# Fitting an antibody around a loop tryptophan

A tryptophan in a surface loop, just past a lysine, an aspartate and a proline, marks this site on a DUF5648 domain-containing protein from unclassified Cyanobacteriota. The binder is an antibody Fv. Every structure here is computed, and every outcome is a prediction drawn from those models rather than a measurement.

Target sequence: MSIITPVYEYYAETPIWRYQYSPSPDIGEGWKRSGVAFFAFGSGEPNTVPVYRFFAKDPWRYYYSTNSTPPQGWLQDGPAFYAYKAQPASGSIPLYQYSAQNPWRYQYSLKDDLVSSGKAPGWTFEDAAFYIFDATPAV

Starting design: VH: QVQLVQSGAEVKKPGSSVKVSCEASGVSLYRAEVSWVRQAPGQGLEWMGGIFVKQRHANYAQKFQGRVTITADGLTSTVYMELSRLRSEDTAVYFCARSPSPLSADPGALDIWGQGTMVTVSA VL: DIQMTQSPSSLSASVGDRVTITCRASQSIYKYLNWYQQKPGKAPSLLIFSASSLQSGVPSRFSGSGSGTDFTLTISSLQPEDFATYYCQQDYSDAYTFGQGTKVEIK

Backbone model:
Amino acid sequence: MSIITPVYEYYAETPIWRYQYSPSPDIGEGWKRSGVAFFAFGSGEPNTVPVYRFFAKDPWRYYYSTNSTPPQGWLQDGPAFYAYKAQPASGSIPLYQYSAQNPWRYQYSLKDDLVSSGKAPGWTFEDAAFYIFDATPAV
Amino acid sequence: QVQLVQSGAEVKKPGSSVKVSCEASGVSLYRAEVSWVRQAPGQGLEWMGGIFVKQRHANYAQKFQGRVTITADGLTSTVYMELSRLRSEDTAVYFCARSPSPLSADPGALDIWGQGTMVTVSA
Amino acid sequence: DIQMTQSPSSLSASVGDRVTITCRASQSIYKYLNWYQQKPGKAPSLLIFSASSLQSGVPSRFSGSGSGTDFTLTISSLQPEDFATYYCQQDYSDAYTFGQGTKVEIK
């Protein structure tokens, strides 16, 4: 079995509140690590695909997808980590995408009920993005 | 030490084109955005456009759309700006300037500037 | 493109004075506002990014404030070396824009 690594959530408050996800324990000055968001592969493994990071302006924001083609108005930064593209197999689970306006931004969560439960006011649920793990490291 | 070094001054005739180079030393521009900003004599700063070098994607100010082309040579950490159909009002100092990676917390701020290239367009 | 309007166009002040320069955006740009200093014959240099964050090596007498459409650069106690032209710039949109500049002269 290939090593599954934590993928951290990072946030920045200025110029606007926004998020990045990375297996790197440090992504540079001005980013605060909020914690482990999920577990994924740090490199390509059998049956995995790259999860690409995309960025855009107006405002500056980040988006993650297994589709290598940028959505209109976005640019691709390359692979951020590796995951399963299709429905869960071998213990993988969906990672859900959420978006919000004012400012336009994306966040990812293992929970599918944040909007329906009222815990994420101002956010829109955008279904499963890709398949990863909620494994706590055996340490 | 990070530096942006630009090509030398140019004297051009109306209707011609100019191509100015901007070369980084001490750092790669690969993961950066490089902008071109001009300043006519006695006037303010005017952003012309910029390029995300890795993505080879340029954005241009509306005023210059169709006349300016910004390109990058990823191997040599050199960015070029070409301005076509020159007029006397294009006489200015042309600066290149770098923004940090689009993944940084403060993208878009121009934190390193070239020395400027004087382009004179005379009839 | 987003228009940036600076005020005043120029000002005269004495060493030790408090100087205030304003910048207005034609639409909300949140805190995507940078300030630059330019001395004659030189390239501009970054003073403040993200509206209020001080660039490394910039003296603490410089400060920035604002969000949305209205922004302010303040020099708390003007020094002889602060004699320069100051520009605001938005980096919110695909096409960056500068204000027209404010020239600060010593009386």
């Amino acid at each position: 079995m290939s090593i599954i690594t934590p993928v951290y959530e990072y946030y920045a408050e200025t110029p606007i509140w926004r998020y990045q996800y990375s297996p790197s324990p440090d992504i540079g000055e001005g980013w605060k690590r909020s914690g482990v968001a999920f577990f994924a592969f740090g490199s390509g493994e059998p049956n995995t695909v790259p999860v690409y990071r995309f960025f855009a302006k107006d405002p500056w924001r980040y988006y993650y997808s297994t589709n290598s083609t940028p959505p209109q108005g976005w640019l691709q930064d390359g692979p951020a980590f590796y995951a399963y593209k299709a429905q869960p197999a071998s213990g993988s689970i969906p990672l859900y995408q959420y978006s919000a306006q004012n400012p336009w931004r994306y966040q990812y969560s293992l929970k599918d009920d944040l909007v329906s439960s009222g815990k994420a006011p101002g956010w829109t649920f955008e279904d499963a993005a890709f398949y990863i793990f909620d494994a706590t490291p055996a340490v | 030490q990070v530096q942006l070094v630009q090509s030398g001054a140019e004297v051009k005739k109306p209707g011609s084109s100019v191509k100015v180079s901007c070369e980084a030393s001490g750092v790669s521009l690969y993961r950066a955005e490089v902008s071109w900003v001009r300043q006519a004599p006695g006037q303010g700063l005017e952003w012309m456009g910029g390029i995300f070098v890795k993505q080879r994607h340029a954005n241009y100010a509306q005023k210059f759309q169709g006349r300016v082309t910004i390109t990058a040579d990823g191997l040599t950490s050199t960015v070029y700006m070409e301005l076509s159909r020159l007029r006397s009002e294009d006489t200015a100092v042309y600066f290149c300037a770098r923004s940090p990676s689009p993944l940084s917390a403060d993208p878009g701020a121009l934190d390193i500037w070239g020395q400027g290239t004087m382009v004179t367009v005379s009839a | 493109d987003i228009q940036m309007t600076q005020s005043p166009s120029s000002l005269s002040a004495s060493v030790g004075d408090r100087v205030t320069i304003t910048c207005r955006a034609s639409q909300s740009i949140y805190k995507y506002l940078n300030w630059y200093q330019q001395k004659p014959g030189k390239a501009p240099s970054l003073l403040i990014f993200s509206a209020s964050s001080l660039q490394s090596g910039v003296p603490s007498r410089f400060s920035g404030s604002g969000s949305g459409t209205d922004f302010t650069l303040t020099i708390s106690s003007l020094q002889p070396e602060d004699f320069a032209t100051y520009y605001c710039q938005q980096d919110y949109s695909d096409a960056y824009t500068f204000g027209q500049g404010t020239k600060v002269e010593i009386k």

Numbering runs sequentially along each chain. Antibody residues carry VH or VL; all others belong to the target. Each mutant is compared with the parent sequence, the best design so far, which changes only where stated.

## Mutant 1

Problem: What does VH L103I/VL Y96S, in CDR-H3 and CDR-L3, do to the starting design?

Solution: Predicted affinity is about the same. VH Ile103 keeps the leucine's backbone hydrogen bonds to Gln20 and Trp31 and its packing on Tyr62 and Asp77, but loses Arg53. VL Ser96 gives up the tyrosine's hydrogen bond and packing with Lys57. Neither lost contact seems essential.

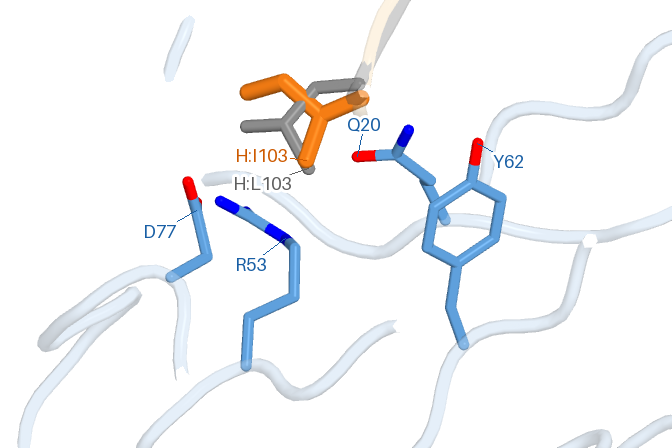
VH L103I near target Gln20, Arg53, Tyr62 and Asp77, with the old side chain gray, the new one orange and target residues blue. These views use one predicted model apiece and draw its polar contacts as dashes; some don't hold up in repeat predictions, and the text doesn't count them.

## Mutant 2

Problem: How does CDR-H3 respond to VH P107V/G108F?

Solution: The predicted loss is large. VH Val107 loses the proline's contact with Trp60, while VH Phe108 packs against Pro15, Arg18 and Trp60. New contacts form elsewhere, but the VH Glu33 salt bridge to Lys57 and the VH Ala105 backbone bond to Arg18 disappear. Replacing a rigid proline and a flexible glycine together probably reshapes the loop.

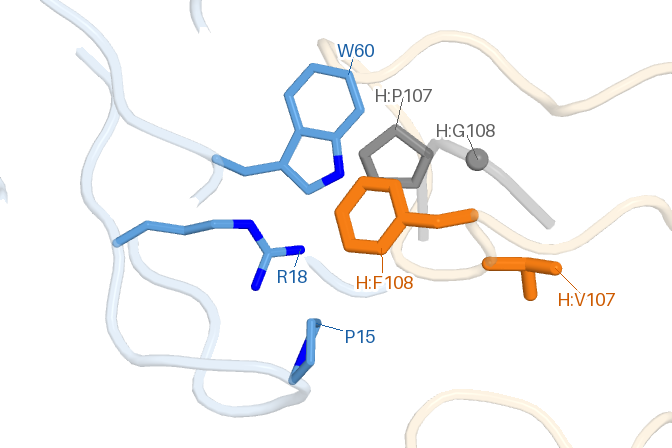
VH P107V/G108F with target Pro15, Arg18 and Trp60.

## Mutant 3

Problem: What follows from VH D106N/VL D91S, which removes an aspartate from each CDR3?

Solution: Predicted affinity increases, and this becomes the parent sequence. Contacts do not explain the gain: VH Asn106 only grazes Arg18, as the aspartate does, and VL Ser91 keeps the backbone bond to Trp60. Shedding charges that form no salt bridge with the target may make the interface cheaper to bury.

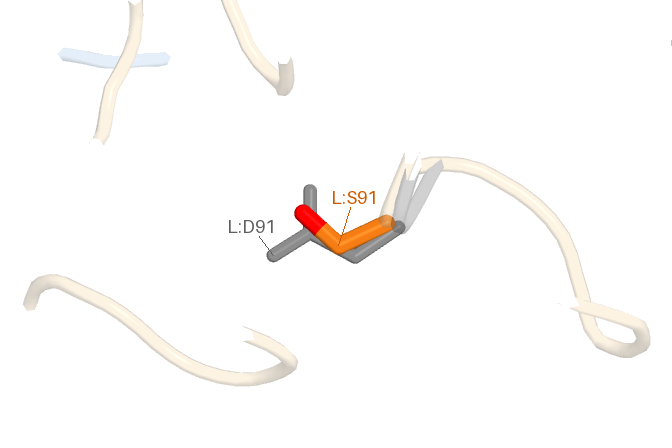
VL D91S, with no target residue close enough to draw.

## Mutant 4

Problem: What is the effect of VH P102I/S104D in CDR-H3?

Solution: The predicted effect is negative. VH Ile102 keeps the proline's contacts with Phe55, Trp60 and Tyr62 and adds Asp77. VH Asp104 bonds to the Glu29 backbone, but between the two swaps VH Leu103 loses its packing on Tyr62 and Asp77. That loss, or placing an acid beside a glutamate, may be the cost.

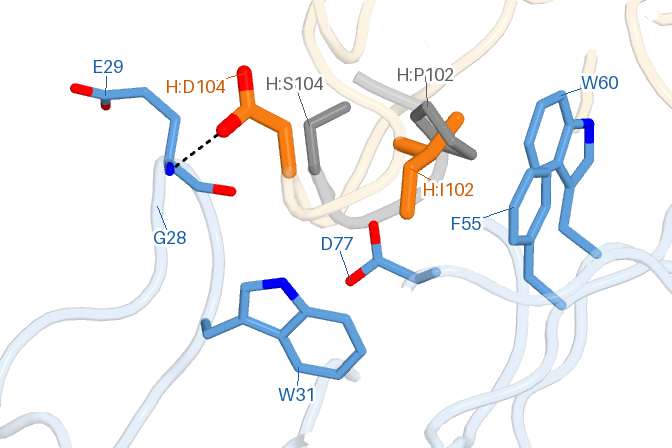
VH P102I/S104D with target Glu29, Trp31, Phe55, Trp60 and Asp77.

## Mutant 5

Problem: How does VH P107L/VL Y30V, in CDR-H3 and CDR-L1, fare?

Solution: It is predicted to bind far more weakly. VH Leu107 still touches Trp60, but VH Ala105 comes away from Trp31. VL Val30 keeps Ile16 and loses the tyrosine's reach to Asn102 and Pro103. Both mutants lacking VH Pro107 fare badly, suggesting that its ring shapes the loop, though neither isolates it.

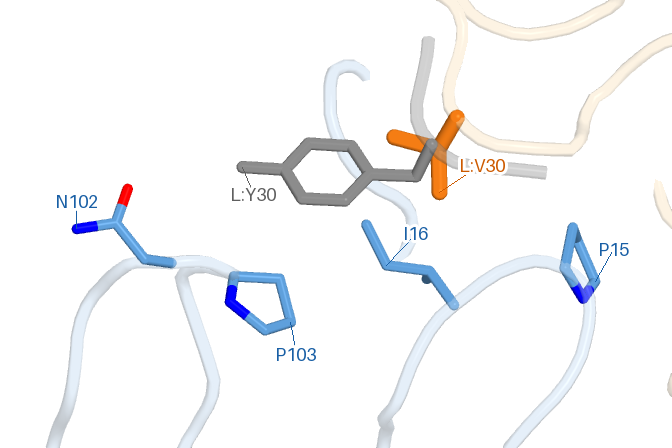
VL Y30V with target Pro15, Ile16, Asn102 and Pro103.

## Mutant 6

Problem: What happens with VH L103M/S104L in CDR-H3?

Solution: Predicted affinity decreases. VH Met103 retains all the leucine's contacts and adds Phe55, while VH Leu104, like the serine, only brushes the target. The contacts offer no clear cause, but a greasy side chain left with little to pack against may be unfavorable.

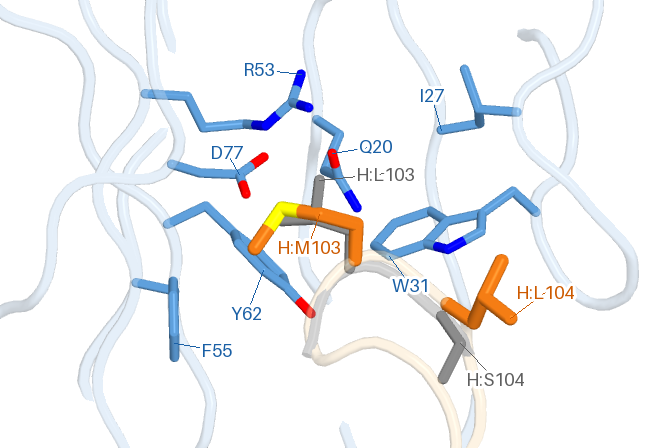
VH L103M/S104L with target Gln20, Trp31, Arg53, Phe55 and Tyr62.

## Mutant 7

Problem: What comes of VH P102F/VL S93E, one swap in each CDR3?

Solution: The predicted effect is neutral. VH Phe102 preserves the packing on Phe55 and Trp60 and the backbone bond to Tyr62, and reaches Asp77. VL Glu93 packs against the like-charged Asp58, which the serine hardly meets. Proline is evidently not obligatory at VH 102, which casts some suspicion on VH S104D in mutant 4.

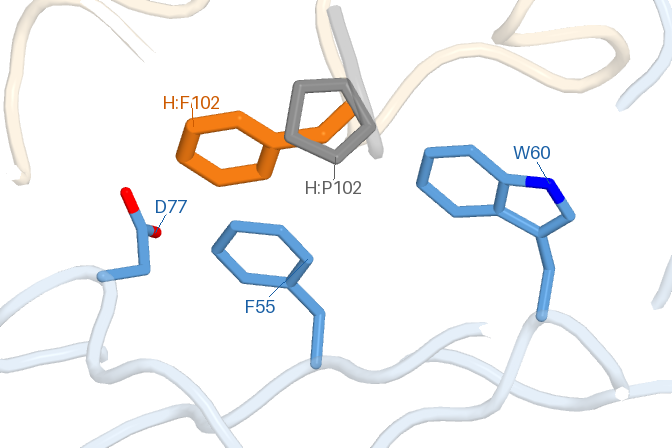
VH P102F with target Phe55, Trp60 and Asp77.

## Mutant 8

Problem: What does VH Q55N/P102D, in CDR-H2 and CDR-H3, bring about?

Solution: Predicted affinity decreases sharply, and the complex cannot be modelled reliably. In the parent sequence, VH Gln55 packs on Phe55 and bonds to the Gln76 backbone, while VH Pro102 lies against Phe55 and Trp60. Burying a carboxylate against those rings is a likely penalty, though the shorter asparagine may contribute.

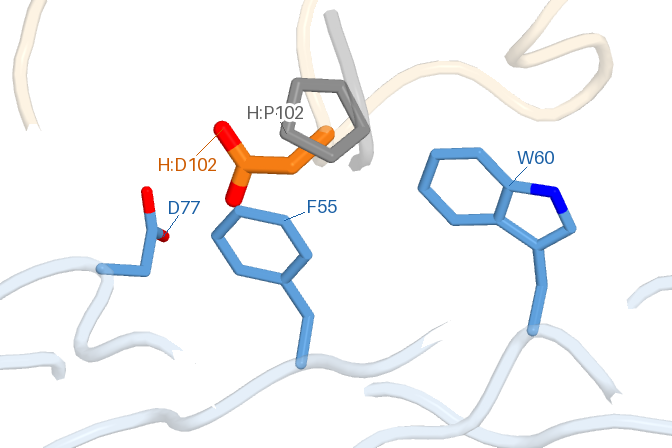
VH P102D with target Phe55, Trp60 and Asp77.

## Mutant 9

Problem: Does VH F52M/VL S93R, in CDR-H2 and CDR-L3, alter predicted binding?

Solution: Predicted affinity holds level. VH Met52 keeps the phenylalanine's hydrophobic partners, Phe55, Trp60 and Leu75, losing only Lys57. VL Arg93 forms a salt bridge with Asp58, and VL Asp94 gains one with Lys57. Neither charge at VL 93 accompanies a net change, perhaps because water screens this edge.

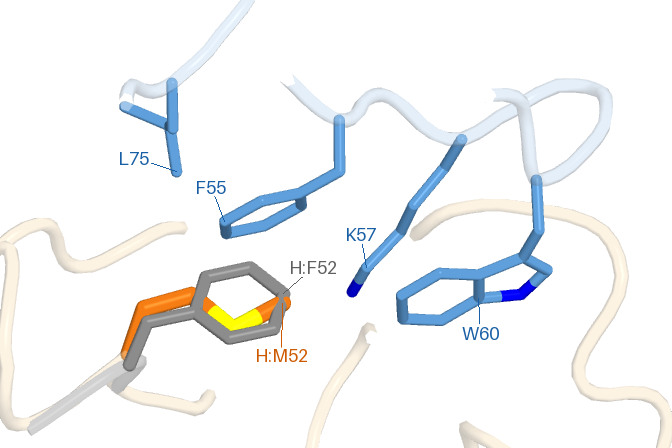
VH F52M with target Phe55, Lys57, Trp60 and Leu75.

## Mutant 10

Problem: How does VH A109R/VL Y32L, in CDR-H3 and CDR-L1, compare?

Solution: It is predicted to bind more tightly and becomes the parent sequence. VL Leu32 packs on Pro15, Ile16 and Trp60, as the tyrosine does. VL Ser50 gains Pro15, and VL Tyr92 gains Ile16 while losing a hydrogen bond to Asp58. The smaller side chain may let VL settle closer. VH 109 makes no lasting target contact as either residue, though an indirect role remains possible.

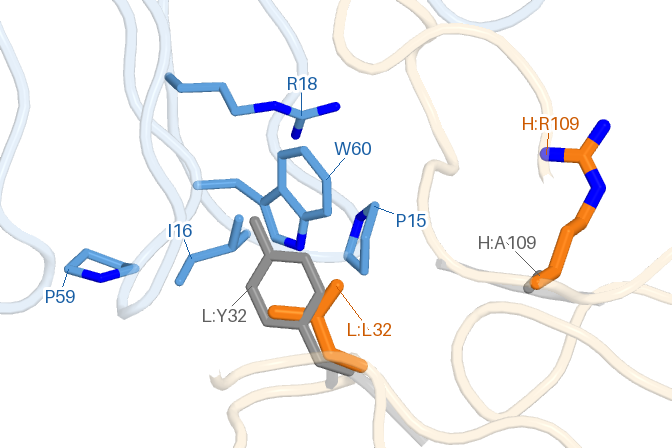
VH A109R/VL Y32L with target Pro15, Ile16, Arg18, Pro59 and Trp60.

## Mutant 11

Problem: What results from VH F52Y/L103F, in CDR-H2 and CDR-H3?

Solution: There is no clear predicted gain or loss. VH Tyr52 adds a hydrogen bond to Lys57 but leaves Trp60. VH Phe103 keeps the leucine's contacts and also packs on Gln20, Phe54 and Phe55. There appears to be room for a ring here, without an evident reward for filling it.

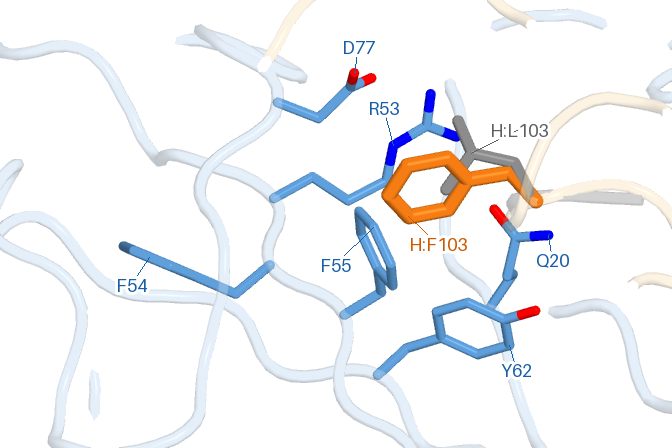
VH L103F with target Gln20, Arg53, Phe54, Phe55, Tyr62 and Asp77.

## Mutant 12

Problem: What is expected from VH F52N/VL Y30T, in CDR-H2 and CDR-L1?

Solution: The pair brings a predicted loss. VH Asn52 keeps Phe55 and Leu75 but loses Lys57 and Trp60. VL Thr30 keeps Ile16 and bonds to the Pro15 backbone, yet no longer reaches Asn102 or Pro103. Both swaps trade a broad ring for a small polar group, so reduced hydrophobic cover is a plausible cause.

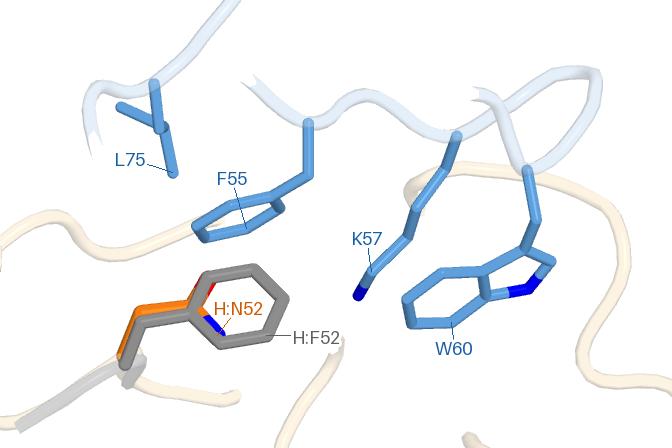
VH F52N with target Phe55, Lys57, Trp60 and Leu75.

## Mutant 13

Problem: Where does VH Q55F/VL D94H, in CDR-H2 and CDR-L3, leave predicted affinity?

Solution: It decreases. VH Phe55 extends the glutamine's packing from target Phe55 to Leu75, Gln76 and Asp77, but forfeits the hydrogen bond to the Gln76 backbone. VL His94 bonds to Lys57 and Asp58, whereas the aspartate only grazes Lys57. The lost glutamine bond may outweigh these additions.

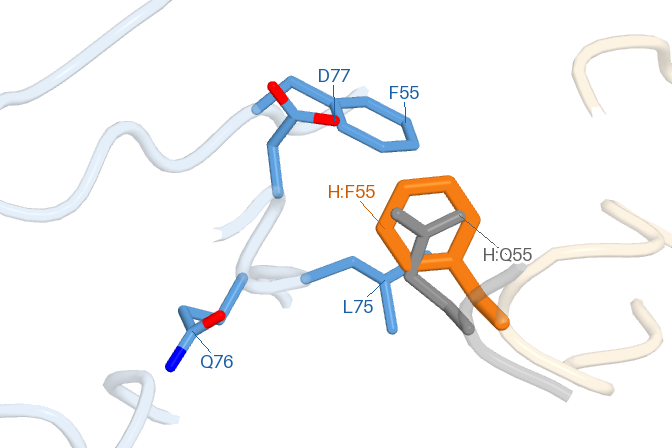
VH Q55F with target Phe55, Leu75, Gln76 and Asp77.

## Mutant 14

Problem: What does VH N106D/VL L32A, in CDR-H3 and CDR-L1, change?

Solution: Predicted affinity stays much the same. The restored VH Asp106 skims Thr14, Pro15 and Arg18, like the asparagine. VL Ala32 gives up the leucine's packing on Pro15, Ile16 and Trp60, while VL Lys31 gains Thr14 and VL Asp94 a backbone bond to Lys57. If VL 32 matters in mutant 10, losing the tyrosine may count for more than gaining leucine.

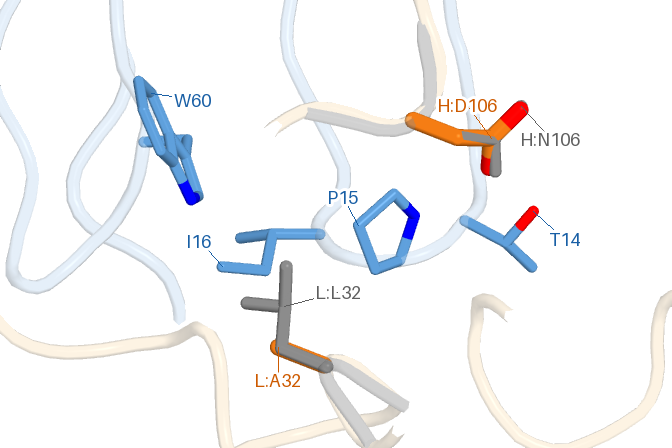
VH N106D/VL L32A with target Thr14, Pro15, Ile16 and Trp60.

## Mutant 15

Problem: How does VH A105V/VL S93Q, one swap in each CDR3, perform?

Solution: The predicted effect is neutral. VH Val105 repeats the alanine's backbone bond to Arg18 and its packing on Gly30 and Trp31. VL Gln93 now rests on Asp58, and VL Asp94 forms a salt bridge with Lys57. Extra contacts along this charged edge again seem to add little.

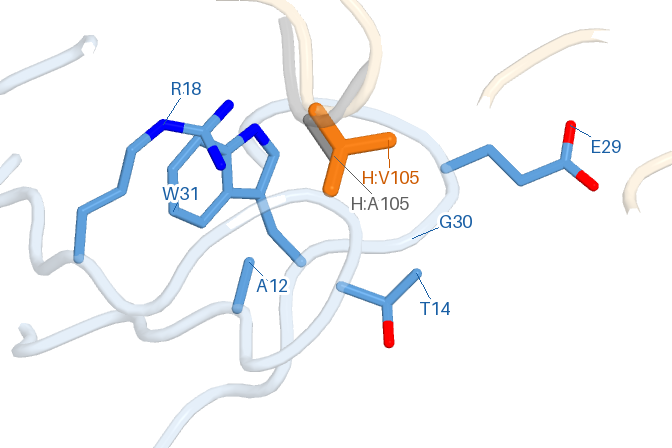
VH A105V with target Arg18, Glu29, Gly30 and Trp31.

## Mutant 16

Problem: What about VH N106D/VL D94K, which alters charge in each CDR3?

Solution: It is predicted to bind about as tightly as the parent sequence. VH Asp106 stays at the fringe, and VL Lys94 bonds to Lys57 through its backbone, which needs no particular side chain. Restoring VH Asp106 twice without a net cost hints that VL D91S drives the gain in mutant 3.

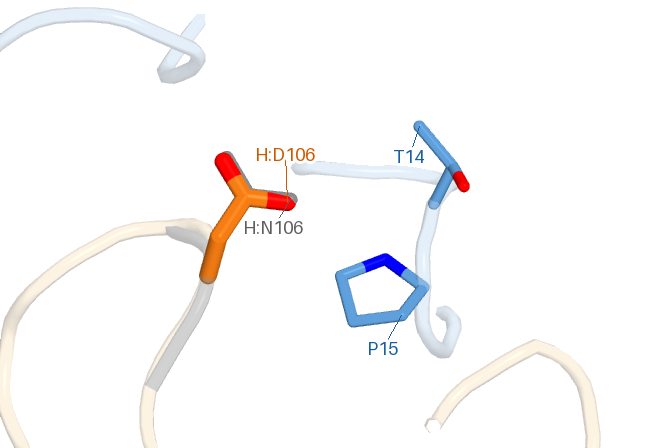
VH N106D with target Thr14 and Pro15.

## Mutant 17

Problem: What is the result of VH S104N/VL Y96M, in CDR-H3 and CDR-L3?

Solution: Predicted affinity is essentially unchanged. VH Asn104 keeps the serine's backbone bond to Arg18, suggesting that a small, neutral polar residue suffices. VL Met96 loses the tyrosine's hydrogen bond and packing with Lys57, which again appear dispensable.

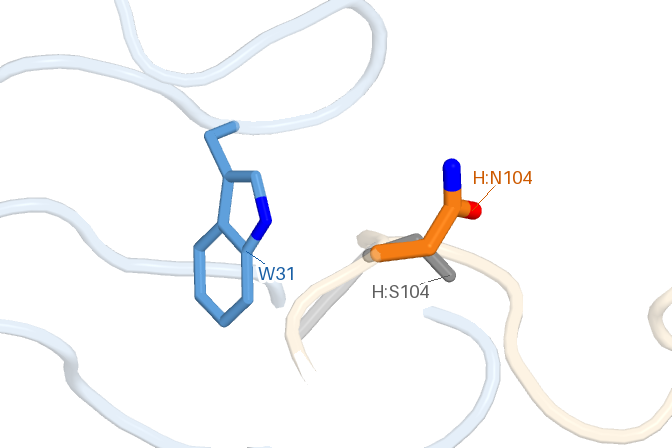
VH S104N with target Trp31.

## The resulting design

The best design is mutant 10, carrying VH D106N/A109R and VL Y32L/D91S. It is predicted to bind far more tightly than the starting design, with a confidently modelled interface.

Final design: VH: QVQLVQSGAEVKKPGSSVKVSCEASGVSLYRAEVSWVRQAPGQGLEWMGGIFVKQRHANYAQKFQGRVTITADGLTSTVYMELSRLRSEDTAVYFCARSPSPLSANPGRLDIWGQGTMVTVSA VL: DIQMTQSPSSLSASVGDRVTITCRASQSIYKLLNWYQQKPGKAPSLLIFSASSLQSGVPSRFSGSGSGTDFTLTISSLQPEDFATYYCQQSYSDAYTFGQGTKVEIK

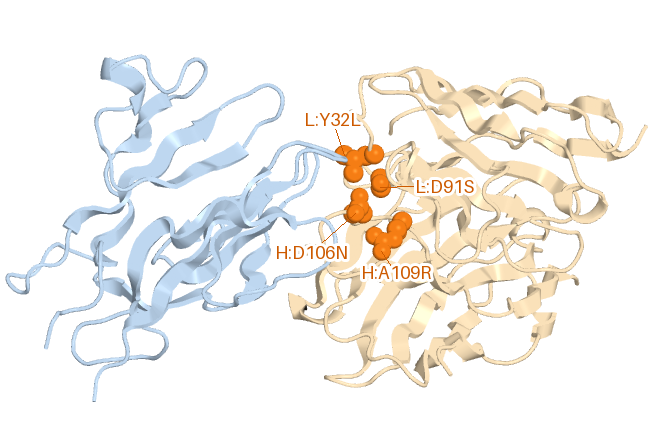
The whole final complex, with the target pale blue, the binder pale orange and side chains that differ from the start as orange spheres.

## What this target wants

Because every swap comes paired, preferences at single positions are inferences. The predictions favor hydrophobic cover over Phe55, Trp60 and Leu75: phenylalanine, methionine or tyrosine at VH 52, and proline or phenylalanine at VH 102. They also favor preserving the CDR-H3 shape that presents backbone hydrogen bonds to Arg18, Gln20, Trp31 and Tyr62. That means a sizeable hydrophobe at VH 103, serine or asparagine at VH 104, alanine or valine at VH 105, and keeping VH Pro107 and Gly108.

Around this core, the best model retains VH Gln55 bonded to Gln76, and salt bridges from VH Glu33 to Lys57 and VH Lys54 to Asp77, though those two residues are never varied. In VL, the predictions favor Tyr30 spanning Ile16, Asn102 and Pro103, a compact nonpolar residue at 32 and serine at 91, with latitude at 93 and 96. They disfavor charge against the aromatic patch, small polar replacements for its hydrophobic cover, and extra packing bought at the expense of loop shape or the hydrogen bond to Gln76.